# Shaping a helical minibinder against WhiB7

How can a small helical protein cover a surface where oily and aromatic side chains lie among charged ones? It has to shield the former from water without stranding the latter. That is the problem posed by this site on WhiB7, a probable transcriptional regulator from Mycobacterium tuberculosis. All structures and effects on binding described here come from computer prediction, and none was measured.

Target sequence: MSVLTVPRQTPRQRLPVLPCHVGDPDLWFADTPAGLEVAKTLCVSCPIRRQCLAAALQRAEPWGVWGGEIFDQGSIVSHKRPRGRPRKDAVA

Starting binder, 68 residues: NPMSKAEIAREMRRLRKLAKRESEEGQRKIEAAAARGASLDEIAEIHRESMERRREIYDDIRRLKALQ

Backbone model:
Amino acid sequence: MSVLTVPRQTPRQRLPVLPCHVGDPDLWFADTPAGLEVAKTLCVSCPIRRQCLAAALQRAEPWGVWGGEIFDQGSIVSHKRPRGRPRKDAVA
Amino acid sequence: NPMSKAEIAREMRRLRKLAKRESEEGQRKIEAAAARGASLDEIAEIHRESMERRREIYDDIRRLKALQ
């Protein structure tokens, strides 16, 4: 039957689609900030995002995007351009 | 003998195809597990195994890029 009135009752008939498996796999291990940000955005819809993130933290993943976050040697990092920070010394 | 730039590029293309094949195989395993009523925990484990194999492939790609 091709007609689906979705009653929310049988999750197996709505197979989980994991963006890192169906999308461009290069993005989750990209060397560019733009690629990594695309992967993070795609992870927002992942049905196992929270579990993926928690497990990646527990394993201290060395790099890549896991659960919507960029990892560096087990820590979540923000991947920003290296320059452009104003100096903060004016208070002293 | 060391790899030429053309050989490095070809090997990187092969490794990217391998990573894509791994991601597709992982999704097929996840779909089969979901069809059996697997928990999100089991699905997350299948995902983890696939992603770790892919990370290893991308480790190799990074090494090849460093040779260029």

The binder meets the target with two helices joined by a loop. Each variant is made from, and compared with, the best design so far, called the template. Replacements are always in the binder, and target residues are identified as such.

## G37->W and Y58->A

What happens when loop residue G37, which grazes the target's R12, grows while Y58 on helix 2 shrinks? Y58 rests on the target's D26, F29 and W63 and hydrogen-bonds to that aspartate's side chain and backbone.

The variant is predicted to bind more weakly and is dropped. W37 reaches the target's Q13, while A58 keeps the aromatic neighbours but loses the aspartate. The missing hydrogen bonds are a plausible cause, though neither replacement is tested alone.

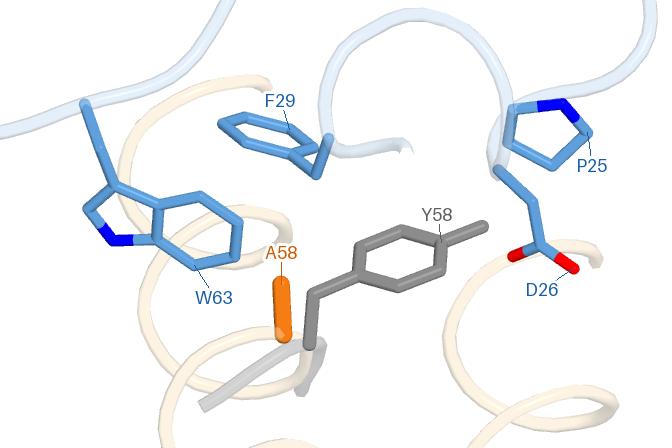
Y58->A beside the target's P25, D26, F29 and W63, with the old side chain gray, the new one orange and target residues blue. Throughout, dashed lines are the polar contacts of just the one model drawn; the discussion ignores those that don't recur across predictions.

## G26->H and Q27->Y

Does helix 1 benefit from two adjacent rings? G26 hardly reaches the target's H21, while Q27 lies against the target's H21 and V22 and hydrogen-bonds to its P16 backbone.

The pair is predicted to be damaging, so the template stays. Both rings meet the target's H21, and Y27 keeps the backbone bond, but the binder's I30 loses touch with that histidine. Together, the rings may crowd this spot.

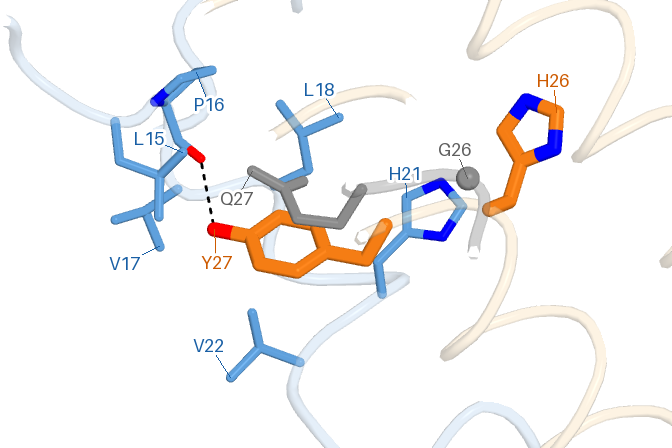
G26->H and Q27->Y with the target's L15, P16, H21 and V22.

## S23->L and A44->W

What does added bulk on both helices do? S23 on helix 1 hydrogen-bonds with the target's H21, and A44 on helix 2 sits against the target's I48 and Q51.

Weaker binding is predicted, and neither replacement is kept. L23 touches the target's H21, V22 and P25 without the hydrogen bonds. W44 adds the target's A55 and a bond to its Q51 backbone. The larger side chains may disturb the fit, but the contacts single out neither.

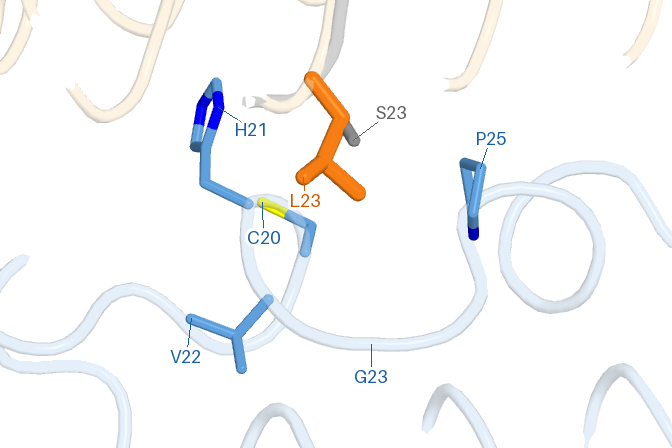
S23->L near the target's H21, V22 and P25.

## E31->T

Can threonine stand in for E31, which leans from helix 1 onto the target's L15?

This replacement is predicted to be damaging, and E31 stays. T31 only brushes the target's P16. Its short, branched side chain probably cannot reach the leucine as glutamate does, and threonine is also less suited to a helix.

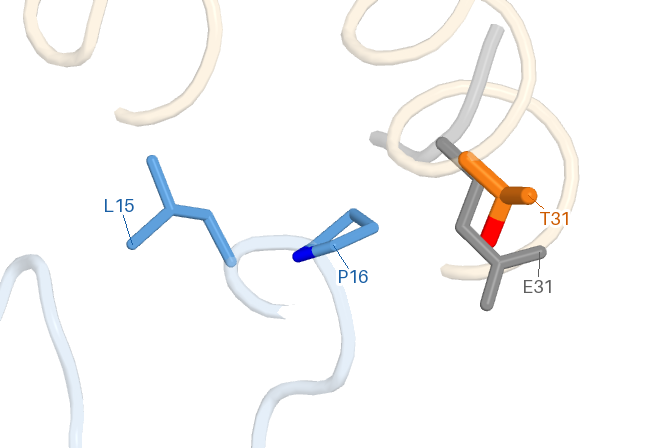
E31->T beside the target's L15 and P16.

## S23->M and H47->F

What if two hydrogen-bond partners of the target's H21 both become nonpolar? One is S23, and the other is H47 on helix 2, which also contacts the target's L18, I48 and C52.

The variant is predicted to bind more weakly and is set aside. M23 lies on the target's H21 and P25, while F47 keeps the old packing and adds the target's C20 and H21. Both positions lose their hydrogen bonds, which the extra packing perhaps cannot repay.

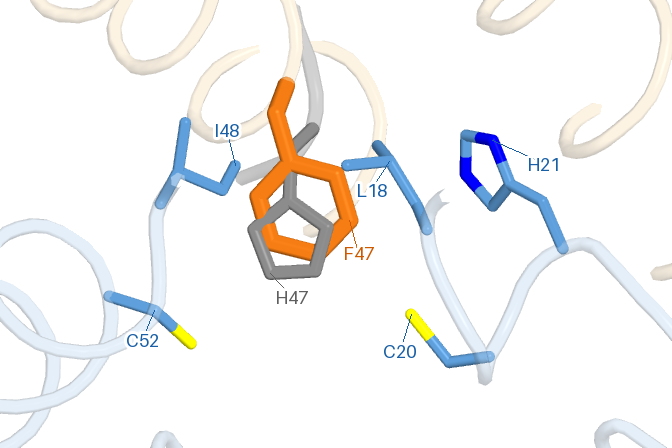
H47->F among the target's L18, C20, H21, I48 and C52.

## H47->S

How does a small polar residue fare in place of H47, with its bond to the target's H21 and its contacts with the target's L18, I48 and C52?

Serine is predicted to be advantageous, and this variant becomes the template. S47 gives up the old packing but touches the target's H21 and still hydrogen-bonds to it. A compact partner may satisfy that histidine while letting the helix settle more comfortably.

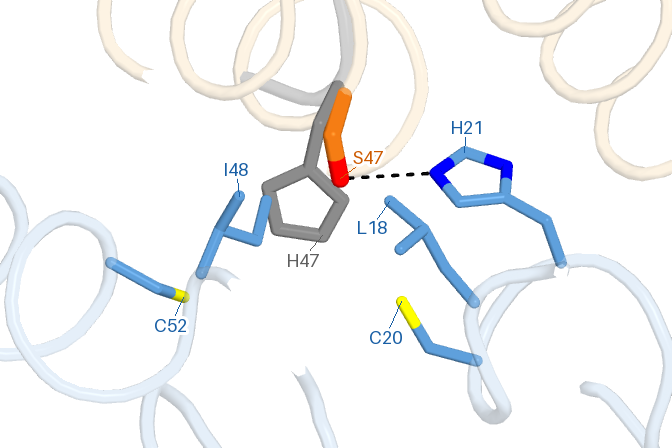
H47->S with the target's L18, H21, I48 and C52.

## R16->H

Does it matter if histidine replaces R16, which forms a salt bridge from helix 1 to the target's D26?

The change is predicted to be tolerated, with no gain to carry forward. H16 hydrogen-bonds to the same aspartate, so one polar interaction apparently substitutes for another.

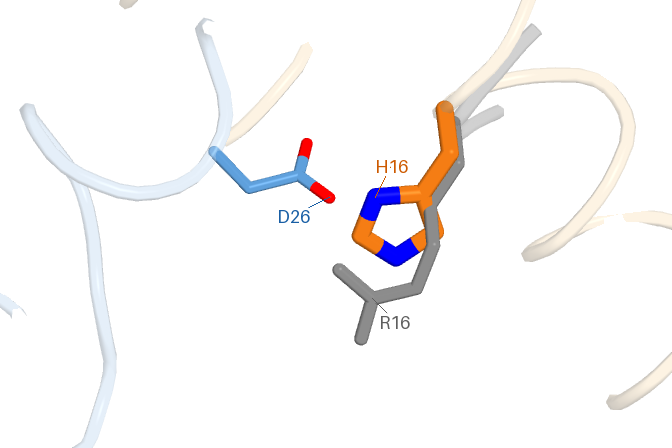
R16->H beside the target's D26.

## Q27->Y and K65->R

How does tyrosine at position 27 fare alongside a swap of basic residues? Q27 touches the target's H21 and V22, and K65, near the end of helix 2, forms a salt bridge with the target's D31.

Predicted binding is about the same, and the template stands. Y27 keeps both neighbours and adds the target's L15, while R65 preserves the bridge. This suggests that the earlier trouble with Q27->Y involved G26->H, although the template has since changed.

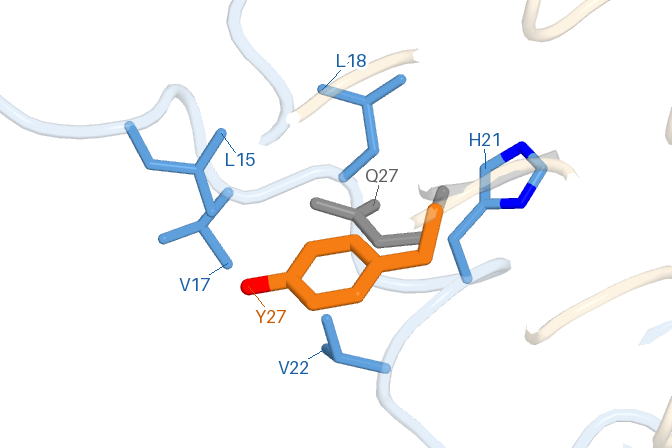
Q27->Y near the target's L15, H21 and V22.

## A34->L and E52->R

What follows from enlarging A34 on helix 1 and reversing the charge of E52 on helix 2? A34 skims the target's L15, while E52 rests on the target's W66, near its similarly charged E61.

The combination is predicted to be damaging and is discarded. L34 meets the target's L15 and P16, but R52 scarcely reaches the tryptophan. Losing that contact may outweigh any relief of repulsion, though the leucine could also contribute.

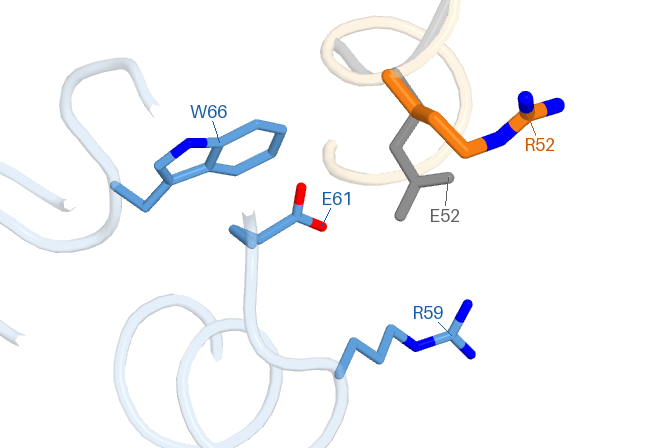
E52->R with the target's R59, E61 and W66.

## K20->F and Q27->V

Does a more hydrophobic helix 1 make a difference? K20 makes only glancing contact with the target's P25, and Q27 lies against the target's H21 and V22.

The pair is predicted to be tolerated but is not adopted. F20 covers the target's P25 and D26, while V27 retains only the histidine contact. Gains and losses may cancel, or both positions may simply be permissive.

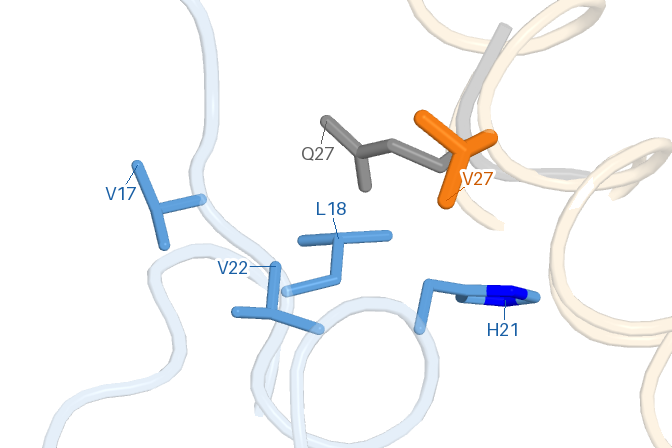
Q27->V beside the target's V17, L18, H21 and V22.

## D59->R and K65->R

What do two arginines do late in helix 2? D59 touches and hydrogen-bonds to the target's W63, and K65 pairs with the target's D31.

The variant is predicted, with some doubt, to bind more weakly, and the template is retained. Each arginine barely meets its partner, so the hydrogen bond and salt bridge both disappear. Since K65->R was tolerated in another pairing, D59->R is the likelier cause: arginine's side chain cannot accept a hydrogen bond from tryptophan.

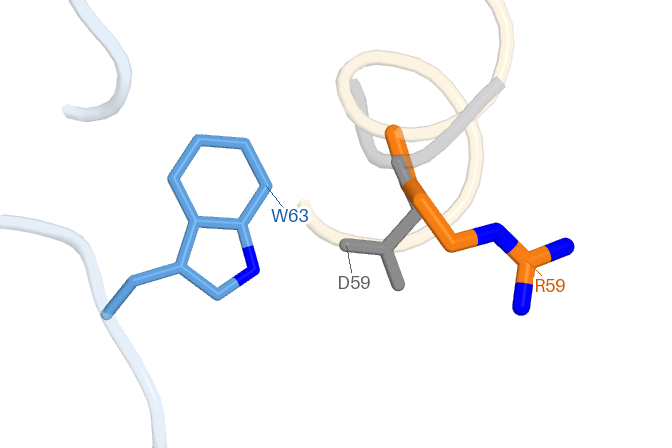
D59->R beside the target's W63.

## A34->V and R54->M

How do nonpolar replacements suit A34, just within reach of the target's L15, and R54? The latter, on helix 2, hydrogen-bonds to the target's C20 backbone and rests on its P25.

Predicted binding hardly moves, so the template stays. V34 contacts the target's L15 and P16, while M54 sits loosely among the target's C20, H21, P25 and F29. The arginine's hydrogen bond seems dispensable, unless the valine compensates.

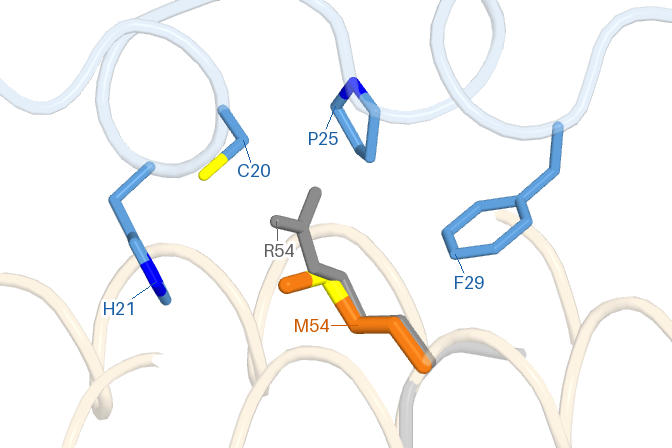
R54->M among the target's C20, H21, P25 and F29.

## E45->Y

What does tyrosine do in place of E45, a helix 2 residue with no lasting target contact?

It is predicted to be tolerated, and is not carried forward. Y45 finds no steady partner either, probably because this position lies outside the interface.

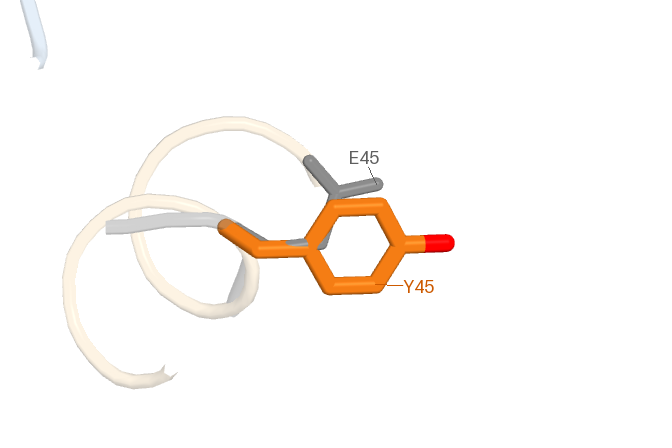
E45->Y, with the old binder laid onto the new pose and no target residue close enough to draw.

## E52->V and R54->M

What if helix 2 sheds two opposite charges? E52 lies on the target's W66 near its E61, while R54 engages the target's C20 backbone and P25.

The variant is predicted to bind slightly more tightly and becomes the template. V52 contacts the target's R59 and W66, and M54 again sits loosely. Valine may help by keeping the tryptophan contact without repelling the target's E61, but its effect is not isolated.

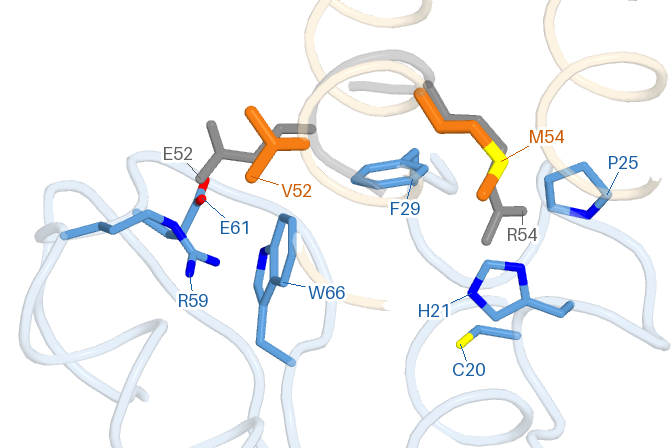
E52->V and R54->M with the target's C20, P25, F29, R59, E61 and W66.

## S23->M

What does methionine alone do in place of S23, which hydrogen-bonds with the target's H21?

The replacement is predicted to be tolerated, leaving the template unchanged. M23 trades those bonds for packing against the target's H21 and P25, apparently an even exchange. This points toward H47->F as the liability in their earlier pairing, though on a different template.

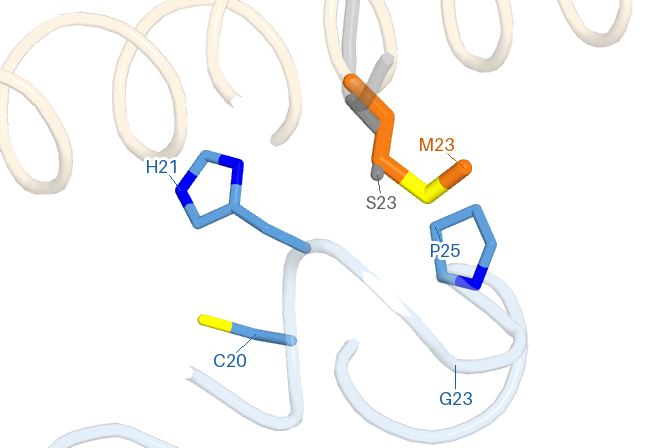
S23->M near the target's C20, H21, G23 and P25.

## A19->Y and I30->N

How does helix 1 respond to a ring at one position and an amide at another? A19 grazes the target's P25, and I30 nestles against the target's L18 and H21.

The variant is predicted to bind far more weakly and is rejected. Y19 reaches the target's P25 and F29, while N30 retains only faint contacts. Removing hydrophobic cover from the target's L18 is a plausible cause, but the tyrosine might also force the helix out of place.

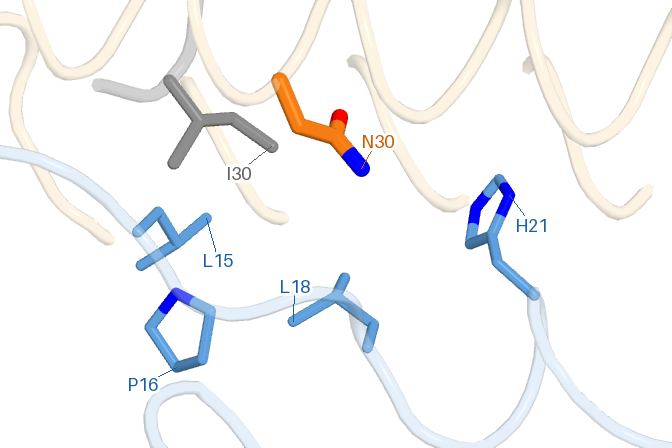
I30->N beside the target's L15, P16, L18 and H21.

## S47->N and V52->E

What comes of lengthening S47, which hydrogen-bonds to the target's H21, while restoring glutamate at V52, which touches the target's R59 and W66?

Together they are predicted to be tolerated, and the template holds. N47 keeps the hydrogen bond and contacts the target's L18, H21 and I48. E52 again touches the target's W66 and sits near its negatively charged E61. Both effects may be small, or the added packing may offset the repulsion.

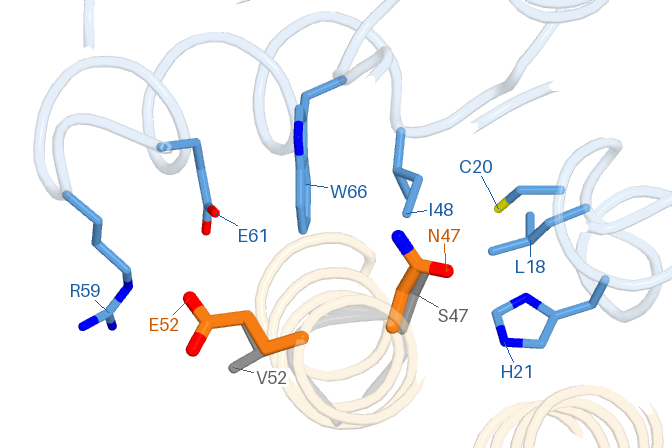
S47->N and V52->E with the target's L18, H21, I48, R59, E61 and W66.

## A32->K and S50->Y

What happens when A32 on helix 1, which has no steady target contact, gains a charge, and S50 on helix 2, which just brushes the target's H21, gains a ring?

The pair is predicted to be advantageous, and both replacements are kept. K32 still has no steady partner, but Y50 lies against the target's H21, and M54 settles onto the target's P25 and F29, even as S23 loses its hydrogen bonds. Fuller packing around the histidine is the likely explanation, although an indirect contribution from lysine cannot be excluded.

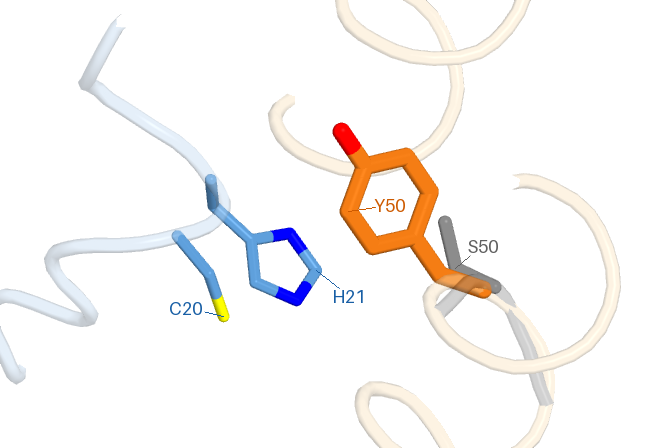
S50->Y beside the target's C20 and H21.

## A32->K, H47->S, S50->Y, E52->V and R54->M together

The best design overall carries these five replacements. It is predicted to bind far more tightly than the starting binder, and its interface is modelled with confidence.

Final sequence: NPMSKAEIAREMRRLRKLAKRESEEGQRKIEKAAARGASLDEIAEISREYMVRMREIYDDIRRLKALQ

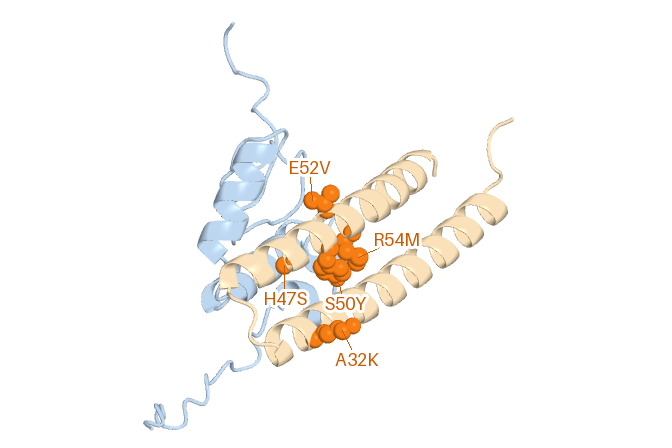
The whole final complex, with the target pale blue, the binder pale orange and side chains that differ from the start as orange spheres.

## What does this target want from a binder?

Around the target's H21, the predictions favor a compact hydrogen-bonding residue at binder position 47. Serine is the only replacement predicted to help on its own, and asparagine is tolerated in a pair. Nearby, they favor a design with an aromatic ring at 50, hydrophobic I30 against the target's L18, and a side chain at 31 long enough to reach the target's L15.

Helix 2 carries most of the modelled interface. L40 and A44 cover the target's I48, while M51, M54, R55 and Y58 spread over the patch formed by the target's P25, F29, W63 and W66. A small nonpolar residue at 52 may offer a slight advantage. The favored design also keeps hydrogen bonds from Y58 to the target's D26 and between D59 and the target's W63. R16, R55 and K65 form salt bridges with the target's D26, E61 and D31, respectively.

Binder positions 16, 23, 27 and 45 allow some variation. The predictions disfavor threonine at 31 and, less conclusively because these come in pairs, alanine at 58, asparagine at 30, arginine at 52 or 59, phenylalanine at 47, and rings at 19, 26 or 44. Added bulk often makes new contacts without improving predicted binding, so it should be weighed against the packing and polar interactions it displaces.